Target, a YdcF family protein from Xanthocytophaga (possibly one domain of it): MEGIILILGHTNSMEGILSTIAQDRLQMGITVHQQHSTFAIVCTGGFGEHFNTTQYPHAMYAQQYLVEQGIDASLILNPVLSKNTVEDASLSRSVLEQYKPQMVIVVSSDFHMPRVKYLFTYFQPSQPITFISATSALSKECLQQLTSHEEQALARLKSMYLSENSIFTNFNHPTTDS

Starting design, a 76-residue minibinder: MPELIDLKRASSRIYLFMVKLGDEIYYFMLVRLPDGKIKFWYWRERPDGWEPYSYDEEFARFLRRVLRELDEDDDD

The two are predicted to dock like this:
């Protein structure tokens, strides 16, 4: 397999309407796919009280969006039904082990990318990954709130995983090419 | 025996539905292709490496029956 484009999910309404952030990520994924037209696409997102309370997985609405935008349905693989960004990174390992793509592209939002890079590097230490940001069409105030939230969340993750790794393993940390 | 528990027309050529098989719920996305053929995917909430194509022929006959009912509803 030449490659996989992994498009990380966001939220949808109670009616299954994708958030603007989710749509921005999907549009960037489509743009990337136009440059890599043979790549497979994997969407992420299952269920969670704060992002998808409908009867269908979030990734299924994402797949619907891709097909409606003209993506060849045969290139869309089974989704990763993750509950959060940690699971986006951890559960995607089995997909990458199954297909062994030569190139992996991860698409997420510009404001979220620091945490995405950290988690994917932590859970996929030997996988070369190209990270591509979708620019968010949000107000300045909204982006500042999201960026502040992301900085706090990333700091907590680094504290948690750094401490855990230091206690349990004396081996080298997974290599990052950041 | 598979039991259809939800069916939603998401667009002119995309259908979402849920099927109960024993204690498991499977989620389907079905796309009508321009040549009149169909393509579908299915998965369950706990993706533990299950191969998406490894359903049996009885399940396939059930899906064909559901699709026939959809075509009849679209004509109305």
């Amino acid at each position: 397999m030449e490659g996989i484009i992994l498009i990380l999910g966001h939220t949808n309404s109670m009616e299954g309407i994708l958030s603007t952030i989710a749509q921005d990520r999907l549009q960037m994924g489509i743009t990337v796919h136009q440059q890599h037209s043979t790549f497979a696409i994997v969407c992420t997102g299952g269920f969670g009280e704060h992002f998808n309370t409908t009867q269908y997985p979030h990734a299924m609405y994402a797949q619907q969006y891709l097909v409606e935008q003209g993506i060849d349905a045969s290139l869309i693989l089974n989704p990763v039904l993750s509950k959060n960004t940690v699971e986006d990174a951890s559960l995607s390992r089995s997909v990458l082990e199954q297909y062994k793509p030569q190139m992996v592209i991860v698409v997420s939002s510009d404001f979220h990318m620091p945490r995405v890079k950290y988690l994917f590097t932590y859970f996929q230490p030997s996988q070369p990954i190209t990270f591509i940001s979708a620019t968010s069409a949000l107000s300045k105030e909204c982006l500042q709130q999201l960026t502040s939230h992301e900085e706090q969340a990333l700091a907590r993750l680094k504290s948690m995983y750094l401490s855990e790794n230091s206690i349990f393993t004396n081996f080298n940390h997974p290599t990052t090419d950041s | 025996m598979p039991e259809l528990i939800d069916l939603k027309r998401a667009s002119s050529r995309i259908y979402l539905f849920m099927v109960k098989l024993g204690d498991e719920i499977y989620y389907f996305m079905l796309v009508r292709l321009p040549d009149g053929k169909i393509k579908f995917w299915y998965w369950r909430e706990r993706p533990d490496g299950w191969e998406p194509y490894s359903y049996d022929e009885e399940f396939a006959r059930f899906l064909r029956r559901v699709l026939r009912e959809l075509d009849e509803d679209d004509d109305d």

The binder laid four strands against a target helix bearing M60, Q64 and V67, flanked by loops carrying F47, Y56 and I76 to L81. All structures and binding outcomes here were computed, never measured at the bench. Every change was made in the binder, on the best design so far.

The first design combined D6→L, L16→D and M18→N. All three original residues touched target Y56, with L16 also against M60 and M18 against Q55. Predicted binding was weaker, and no reliable pose emerged. Replacing two nonpolar side chains with short polar ones may have uncovered the tyrosine.

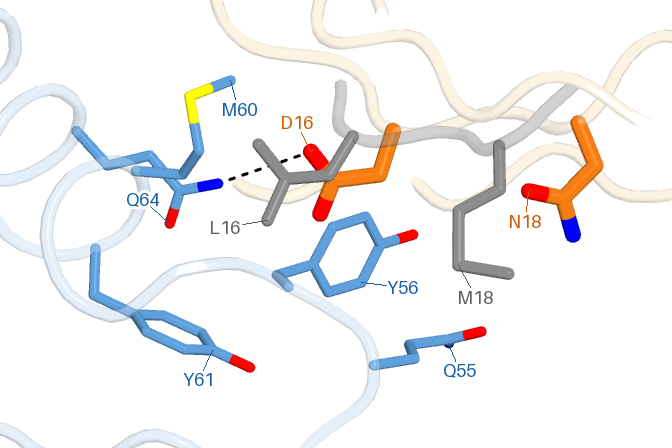
L16→D and M18→N near target Y56 and M60, with old side chains gray, new ones orange and target residues blue. Each close-up shows one of several predicted models, with close polar atoms joined by dashes; some don't hold up in repeat predictions, and the text doesn't count them.

Next came I14→Y, M29→Q and W43→I. I14 and M29 lay along the target helix at Q64 and V67, while W43 covered target M60, P79 and L81. This was a poorer predicted binder. Its placement was uncertain, so no single change could be blamed.

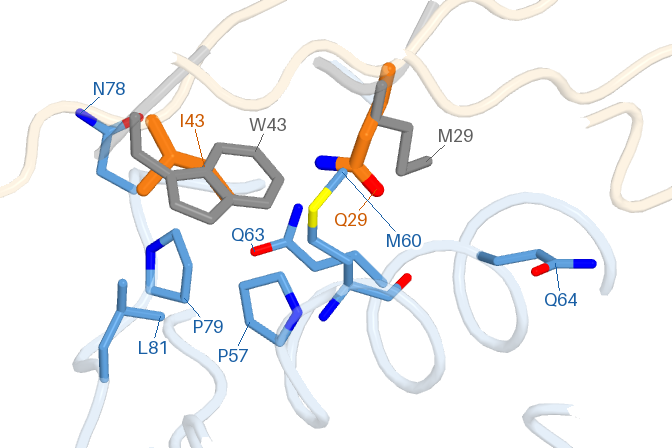
W43→I and M29→Q near target M60, Q64 and P79.

K8→Y and S11→H altered peripheral residues: K8 grazed target E15, Y56 and Y61, and S11 grazed E68. Predicted binding weakened, leaving no dependable pose. Such faint original contacts did not explain the loss.

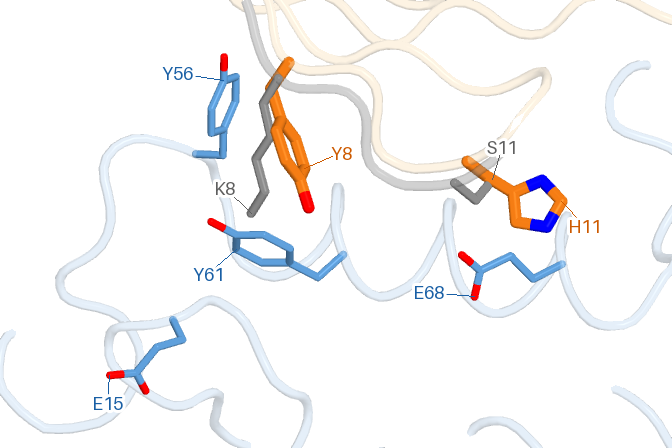
K8→Y and S11→H near target Y56, Y61 and E68.

Y27→F was paired with V31→L. Y27 rested on target F47 and P57, and V31 on V67. Binding was predicted to be weaker. Both changes were conservative, and without a settled pose the cause stayed unclear.

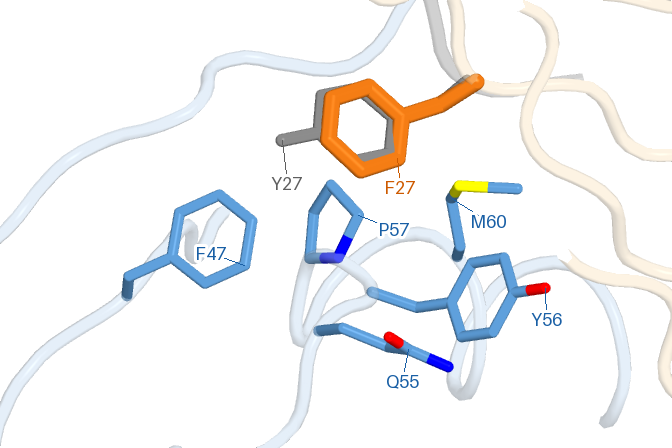
Y27→F near target F47 and P57.

Another design carried A10→Q, R13→E and M18→L. A10 touched target Q64, R13 hydrogen-bonded to the target's V67 backbone, and M18 met Q55 and Y56. It made a poorer predicted binder and could not be placed reliably. Glutamate cannot donate arginine's hydrogen bond, which was one possible cost.

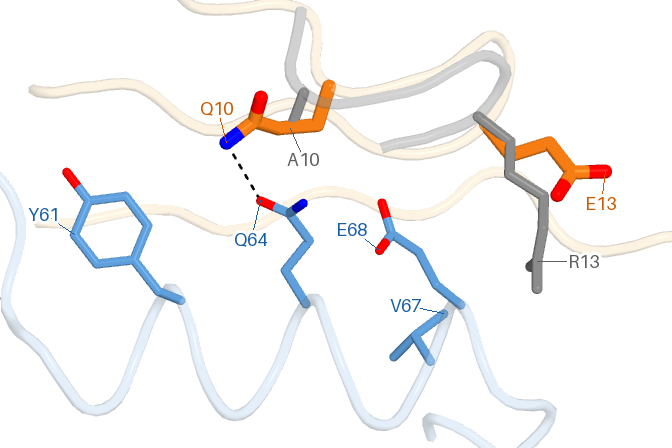
A10→Q and R13→E near target Q64 and V67.

D6→E and E51→R followed. D6 hydrogen-bonded to target Y56, whereas E51 only brushed Q98. Predicted binding was about the same. Neither new residue held a steady contact, and binder R13 lost its hydrogen bond, suggesting that these interactions were dispensable here.

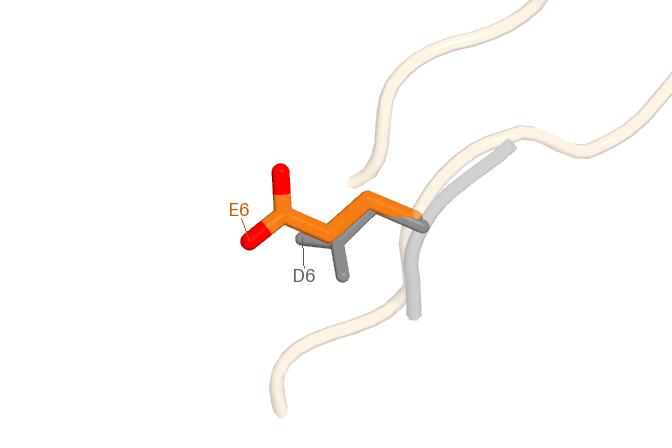
D6→E, with the old binder laid onto the new pose and no target residue close enough to draw.

D6→M was then tried with W41→F. Besides the D6 bond to target Y56, this involved W41, which lay on target A73 and hydrogen-bonded to the I76 backbone. Predicted binding was weaker, with no trustworthy pose. Phenylalanine lacks tryptophan's ring NH, so losing that bond may have mattered.

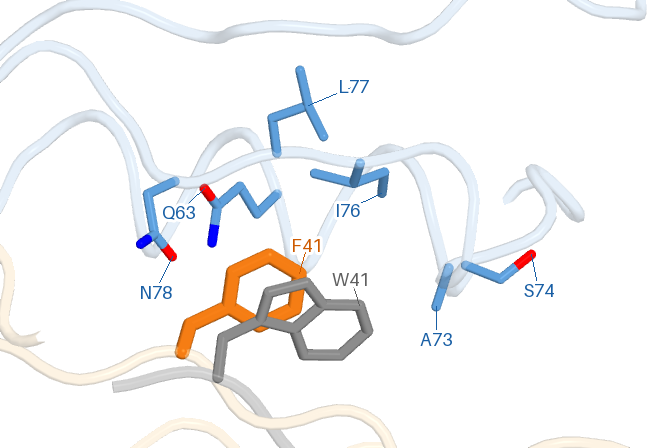
W41→F near target A73 and I76.

F17→V and W43→V shrank two aromatics, one skimming target Y56 and the other covering M60, P79 and L81. Predicted binding hardly moved. V17 still skimmed Y56, and V43 kept P79 and L81 but lost M60. New contacts from binder V31 to target A73 and binder W41 to target L77 may have compensated.

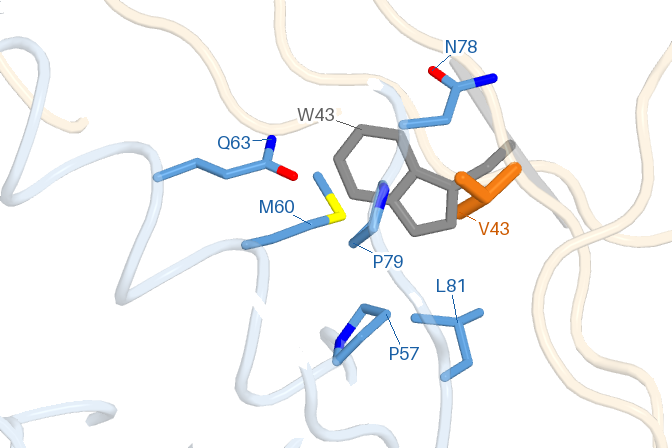
W43→V near target M60, P79 and L81.

A10→V, V31→I and P47→I came together. A10 touched target Q64 and V31 touched V67, while the binder's P47 had no steady partner. The result was a poorer predicted binder, too uncertain in position to reveal why.

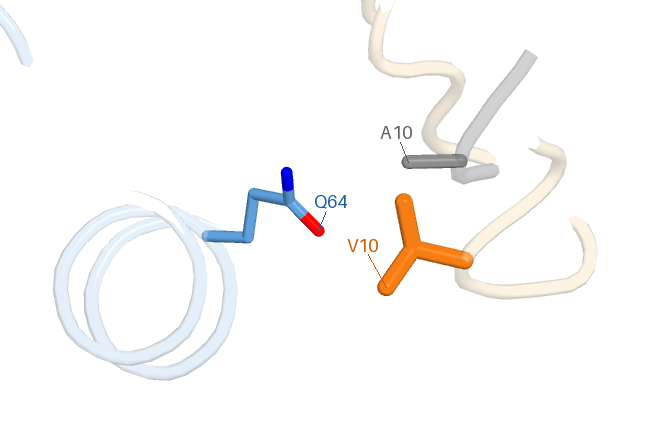
A10→V beside target Q64.

M29→A was combined with Y55→E. M29 spanned target Q63, Q64 and V67, and binder Y55 made no consistent contact. Predicted binding weakened, again without a credible pose. Alanine probably left a gap against the helix.

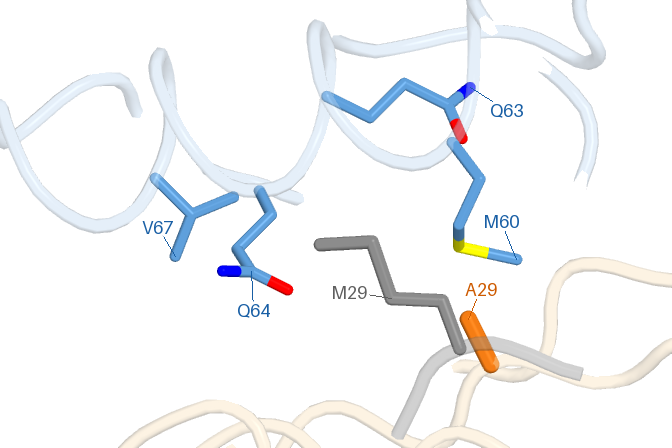
M29→A near target Q63, Q64 and V67.

The next changes were L16→F, M18→R and F28→L. L16 lay on target Y56 and M60, M18 on Q55 and Y56, and F28 just reached M60. Predicted binding was stronger, and all three were carried forward. F16 extended to target Y61 and Q64, although L16's backbone bond to Y56 disappeared. R18 and L28 kept their predecessors' contacts. The larger ring plausibly filled the space between loop and helix better, but its effect was not isolated.

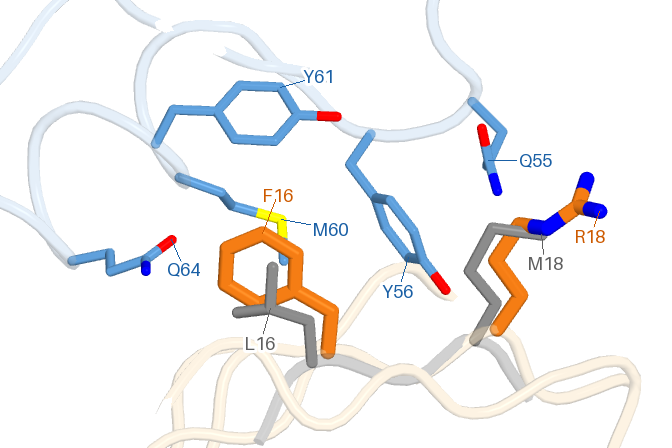
L16→F and M18→R near target Q55, Y56, M60 and Y61.

On that background came A10→R and W43→F. A10 now made a backbone hydrogen bond to target Q64, and W43 covered M60, N78, P79 and L81. This was a far better predicted binder, and both changes were kept. R10 lay against target Y61 and Q64 and hydrogen-bonded to Q64 and the G16 backbone. F43 retained all of tryptophan's partners, while binder W50 left target F47 for V80 and the N78 backbone. Arginine's long reach and hydrogen-bond donors likely helped, though the rearrangement around W50 may have too.

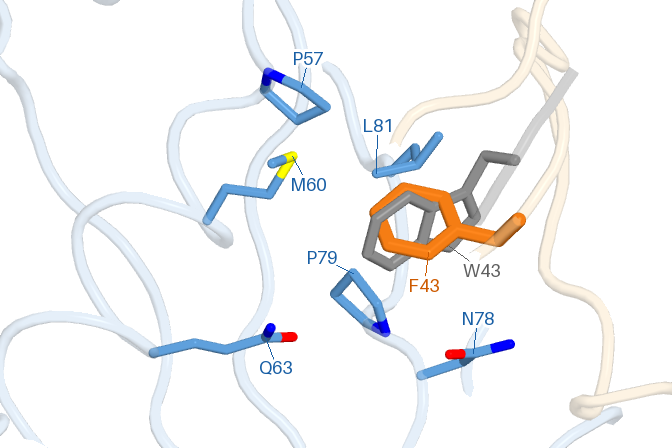
W43→F near target M60, N78, P79 and L81.

Y27→F returned, now with V31→Y. Y27 touched target F47, Y56, P57 and M60, and V31 touched V67. Binding was predicted to be stronger, making this the best design so far. F27 kept all but Y56, and Y31 reached both V67 and A73. Binder M29 also regained target V67, while binder R13 lost its bond there. The broader ring at 31 may have covered more nonpolar surface, but both partner change and background differed from the earlier Y27→F design.

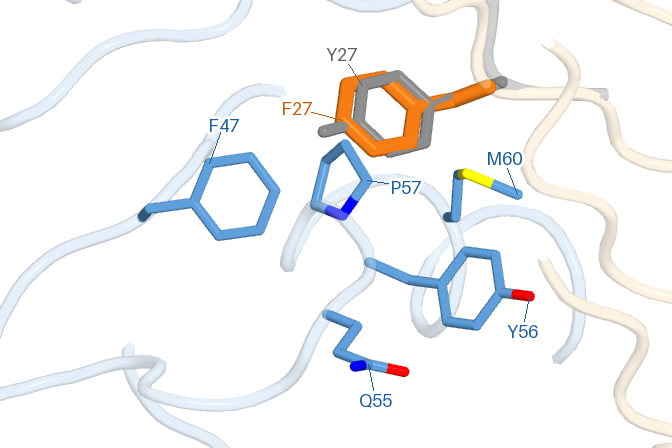
Y27→F near target F47, P57 and M60.

R10→E and F43→V altered the arginine bridging target G16, Y61 and Q64 and the ring covering M60, N78, P79 and L81. Predicted binding was far weaker. E10 merely grazed Y61 and Q64, V43 kept only P79 and L81, and neighboring helix contacts loosened. Valine at 43 had been tolerated earlier, pointing toward the loss of arginine, although the background had since changed.

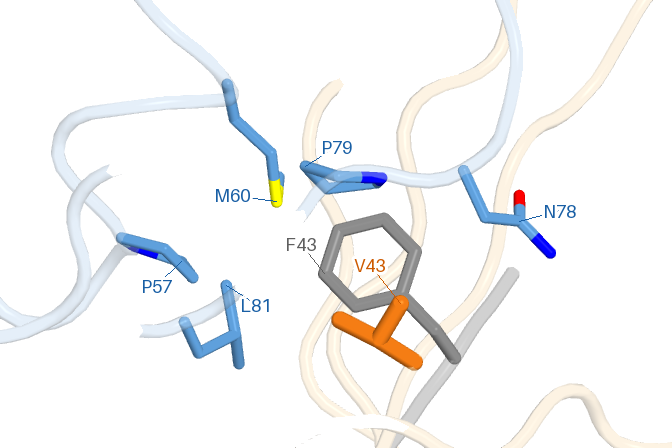
F43→V near target M60, P79 and L81.

K39→H accompanied W50→D. K39 scarcely met target A73, whereas W50 hydrogen-bonded to the target's N78 backbone and lay against V80, S94, V95, Q98 and Y99. This gave a poorer predicted binder. H39 gained contact with A73 and S74, but D50 held nothing steadily. A short, charged side chain was probably ill-suited to replace so broad a ring.

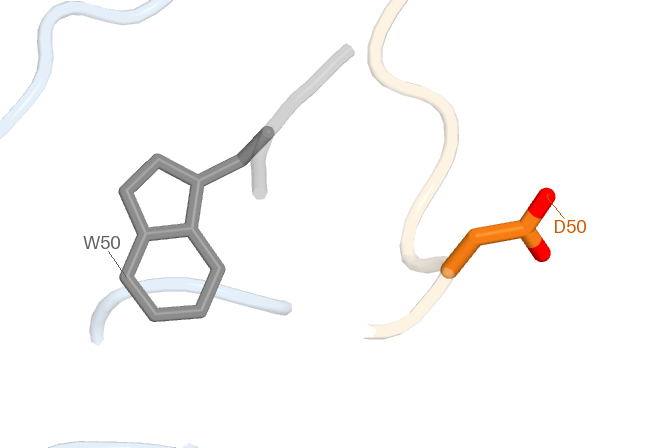
W50→D, with the old binder laid onto the new pose and no target residue near enough to show.

W50→D was also paired with Y42→A. W50 occupied the same broad patch, and Y42 bonded through its backbone to target N78. Predicted binding was weaker. A42 preserved that bond, but D50 only brushed the patch, and binder G49 and E51 lost their backbone bonds to target L81 and N78. Two losses sharing W50→D suggested that the tryptophan anchored this loop.

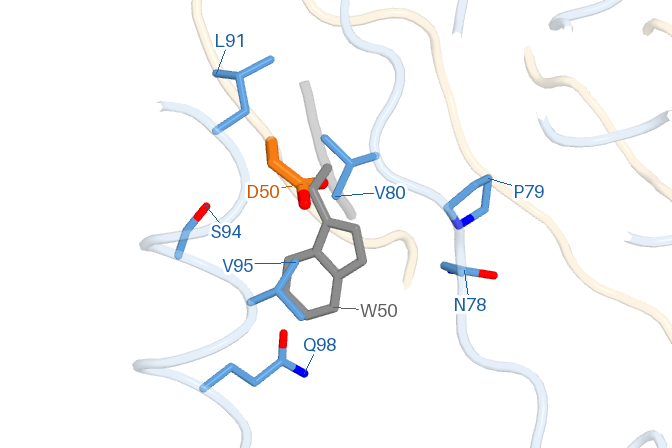
W50→D near target V80, S94 and V95.

W41→G and F43→Y changed neighbors on one strand. W41 lay on target A73 and I76 and bonded to the I76 backbone, while F43 covered M60, N78, P79 and L81. Binding was predicted to be far weaker. G41 had no lasting contact, and Y43 gained a hydrogen bond to N78 but lost M60 and L81. Binder Y42 also lost its bond to N78. Glycine may have both removed packing and loosened the strand, though the added hydroxyl could have contributed.

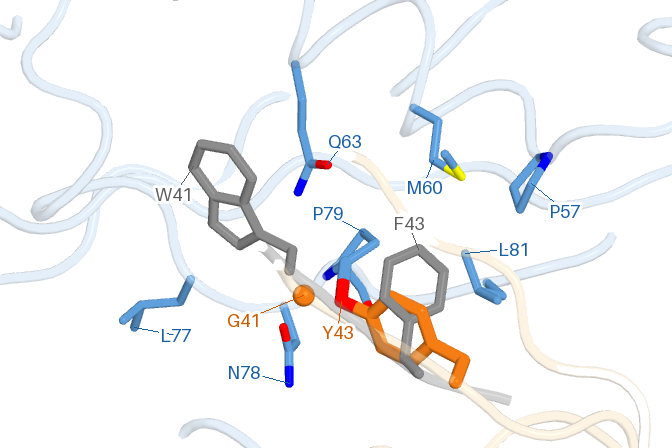
F43→Y and W41→G near target M60, N78 and P79.

The best design overall carried A10→R, L16→F, M18→R, Y27→F, F28→L, V31→Y and W43→F. It was a far better predicted binder than the start, with a confidently modelled interface.

Final design: MPELIDLKRRSSRIYFFRVKLGDEIYFLMLYRLPDGKIKFWYFRERPDGWEPYSYDEEFARFLRRVLRELDEDDDD

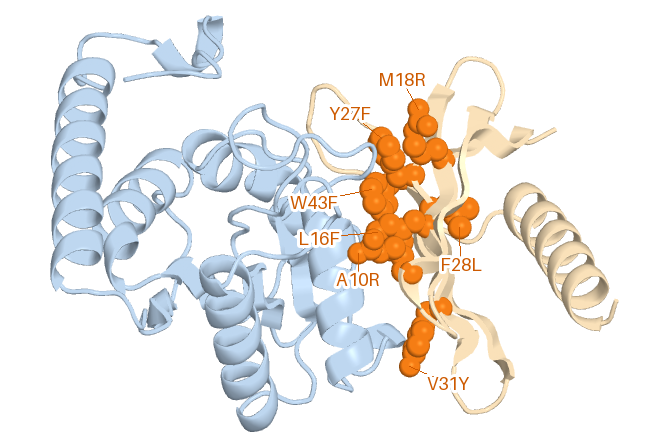
The final complex, with the target pale blue, the binder pale orange and side chains that differ from the start as orange spheres.

For this target, the predictions favor broad nonpolar coverage tied down by hydrogen bonds. Around target Y56, P57, M60 and Y61, they favor phenylalanines at binder positions 16 and 27, with a long side chain such as arginine at 18. Along the target helix, they favor arginine at 10, reaching Q64 and the G16 backbone, and I14, M29 and Y31 over V67. The target's I76 to L81 loop was best served by binder W41, F43 and W50, supported by backbone bonds from 42, 49 and 51.

The predictions argue against acidic residues at binder positions 10, 16 and 50, and against trimming 29 or 41 to alanine or glycine. Because changes always came in groups, these preferences remain inferences about individual positions.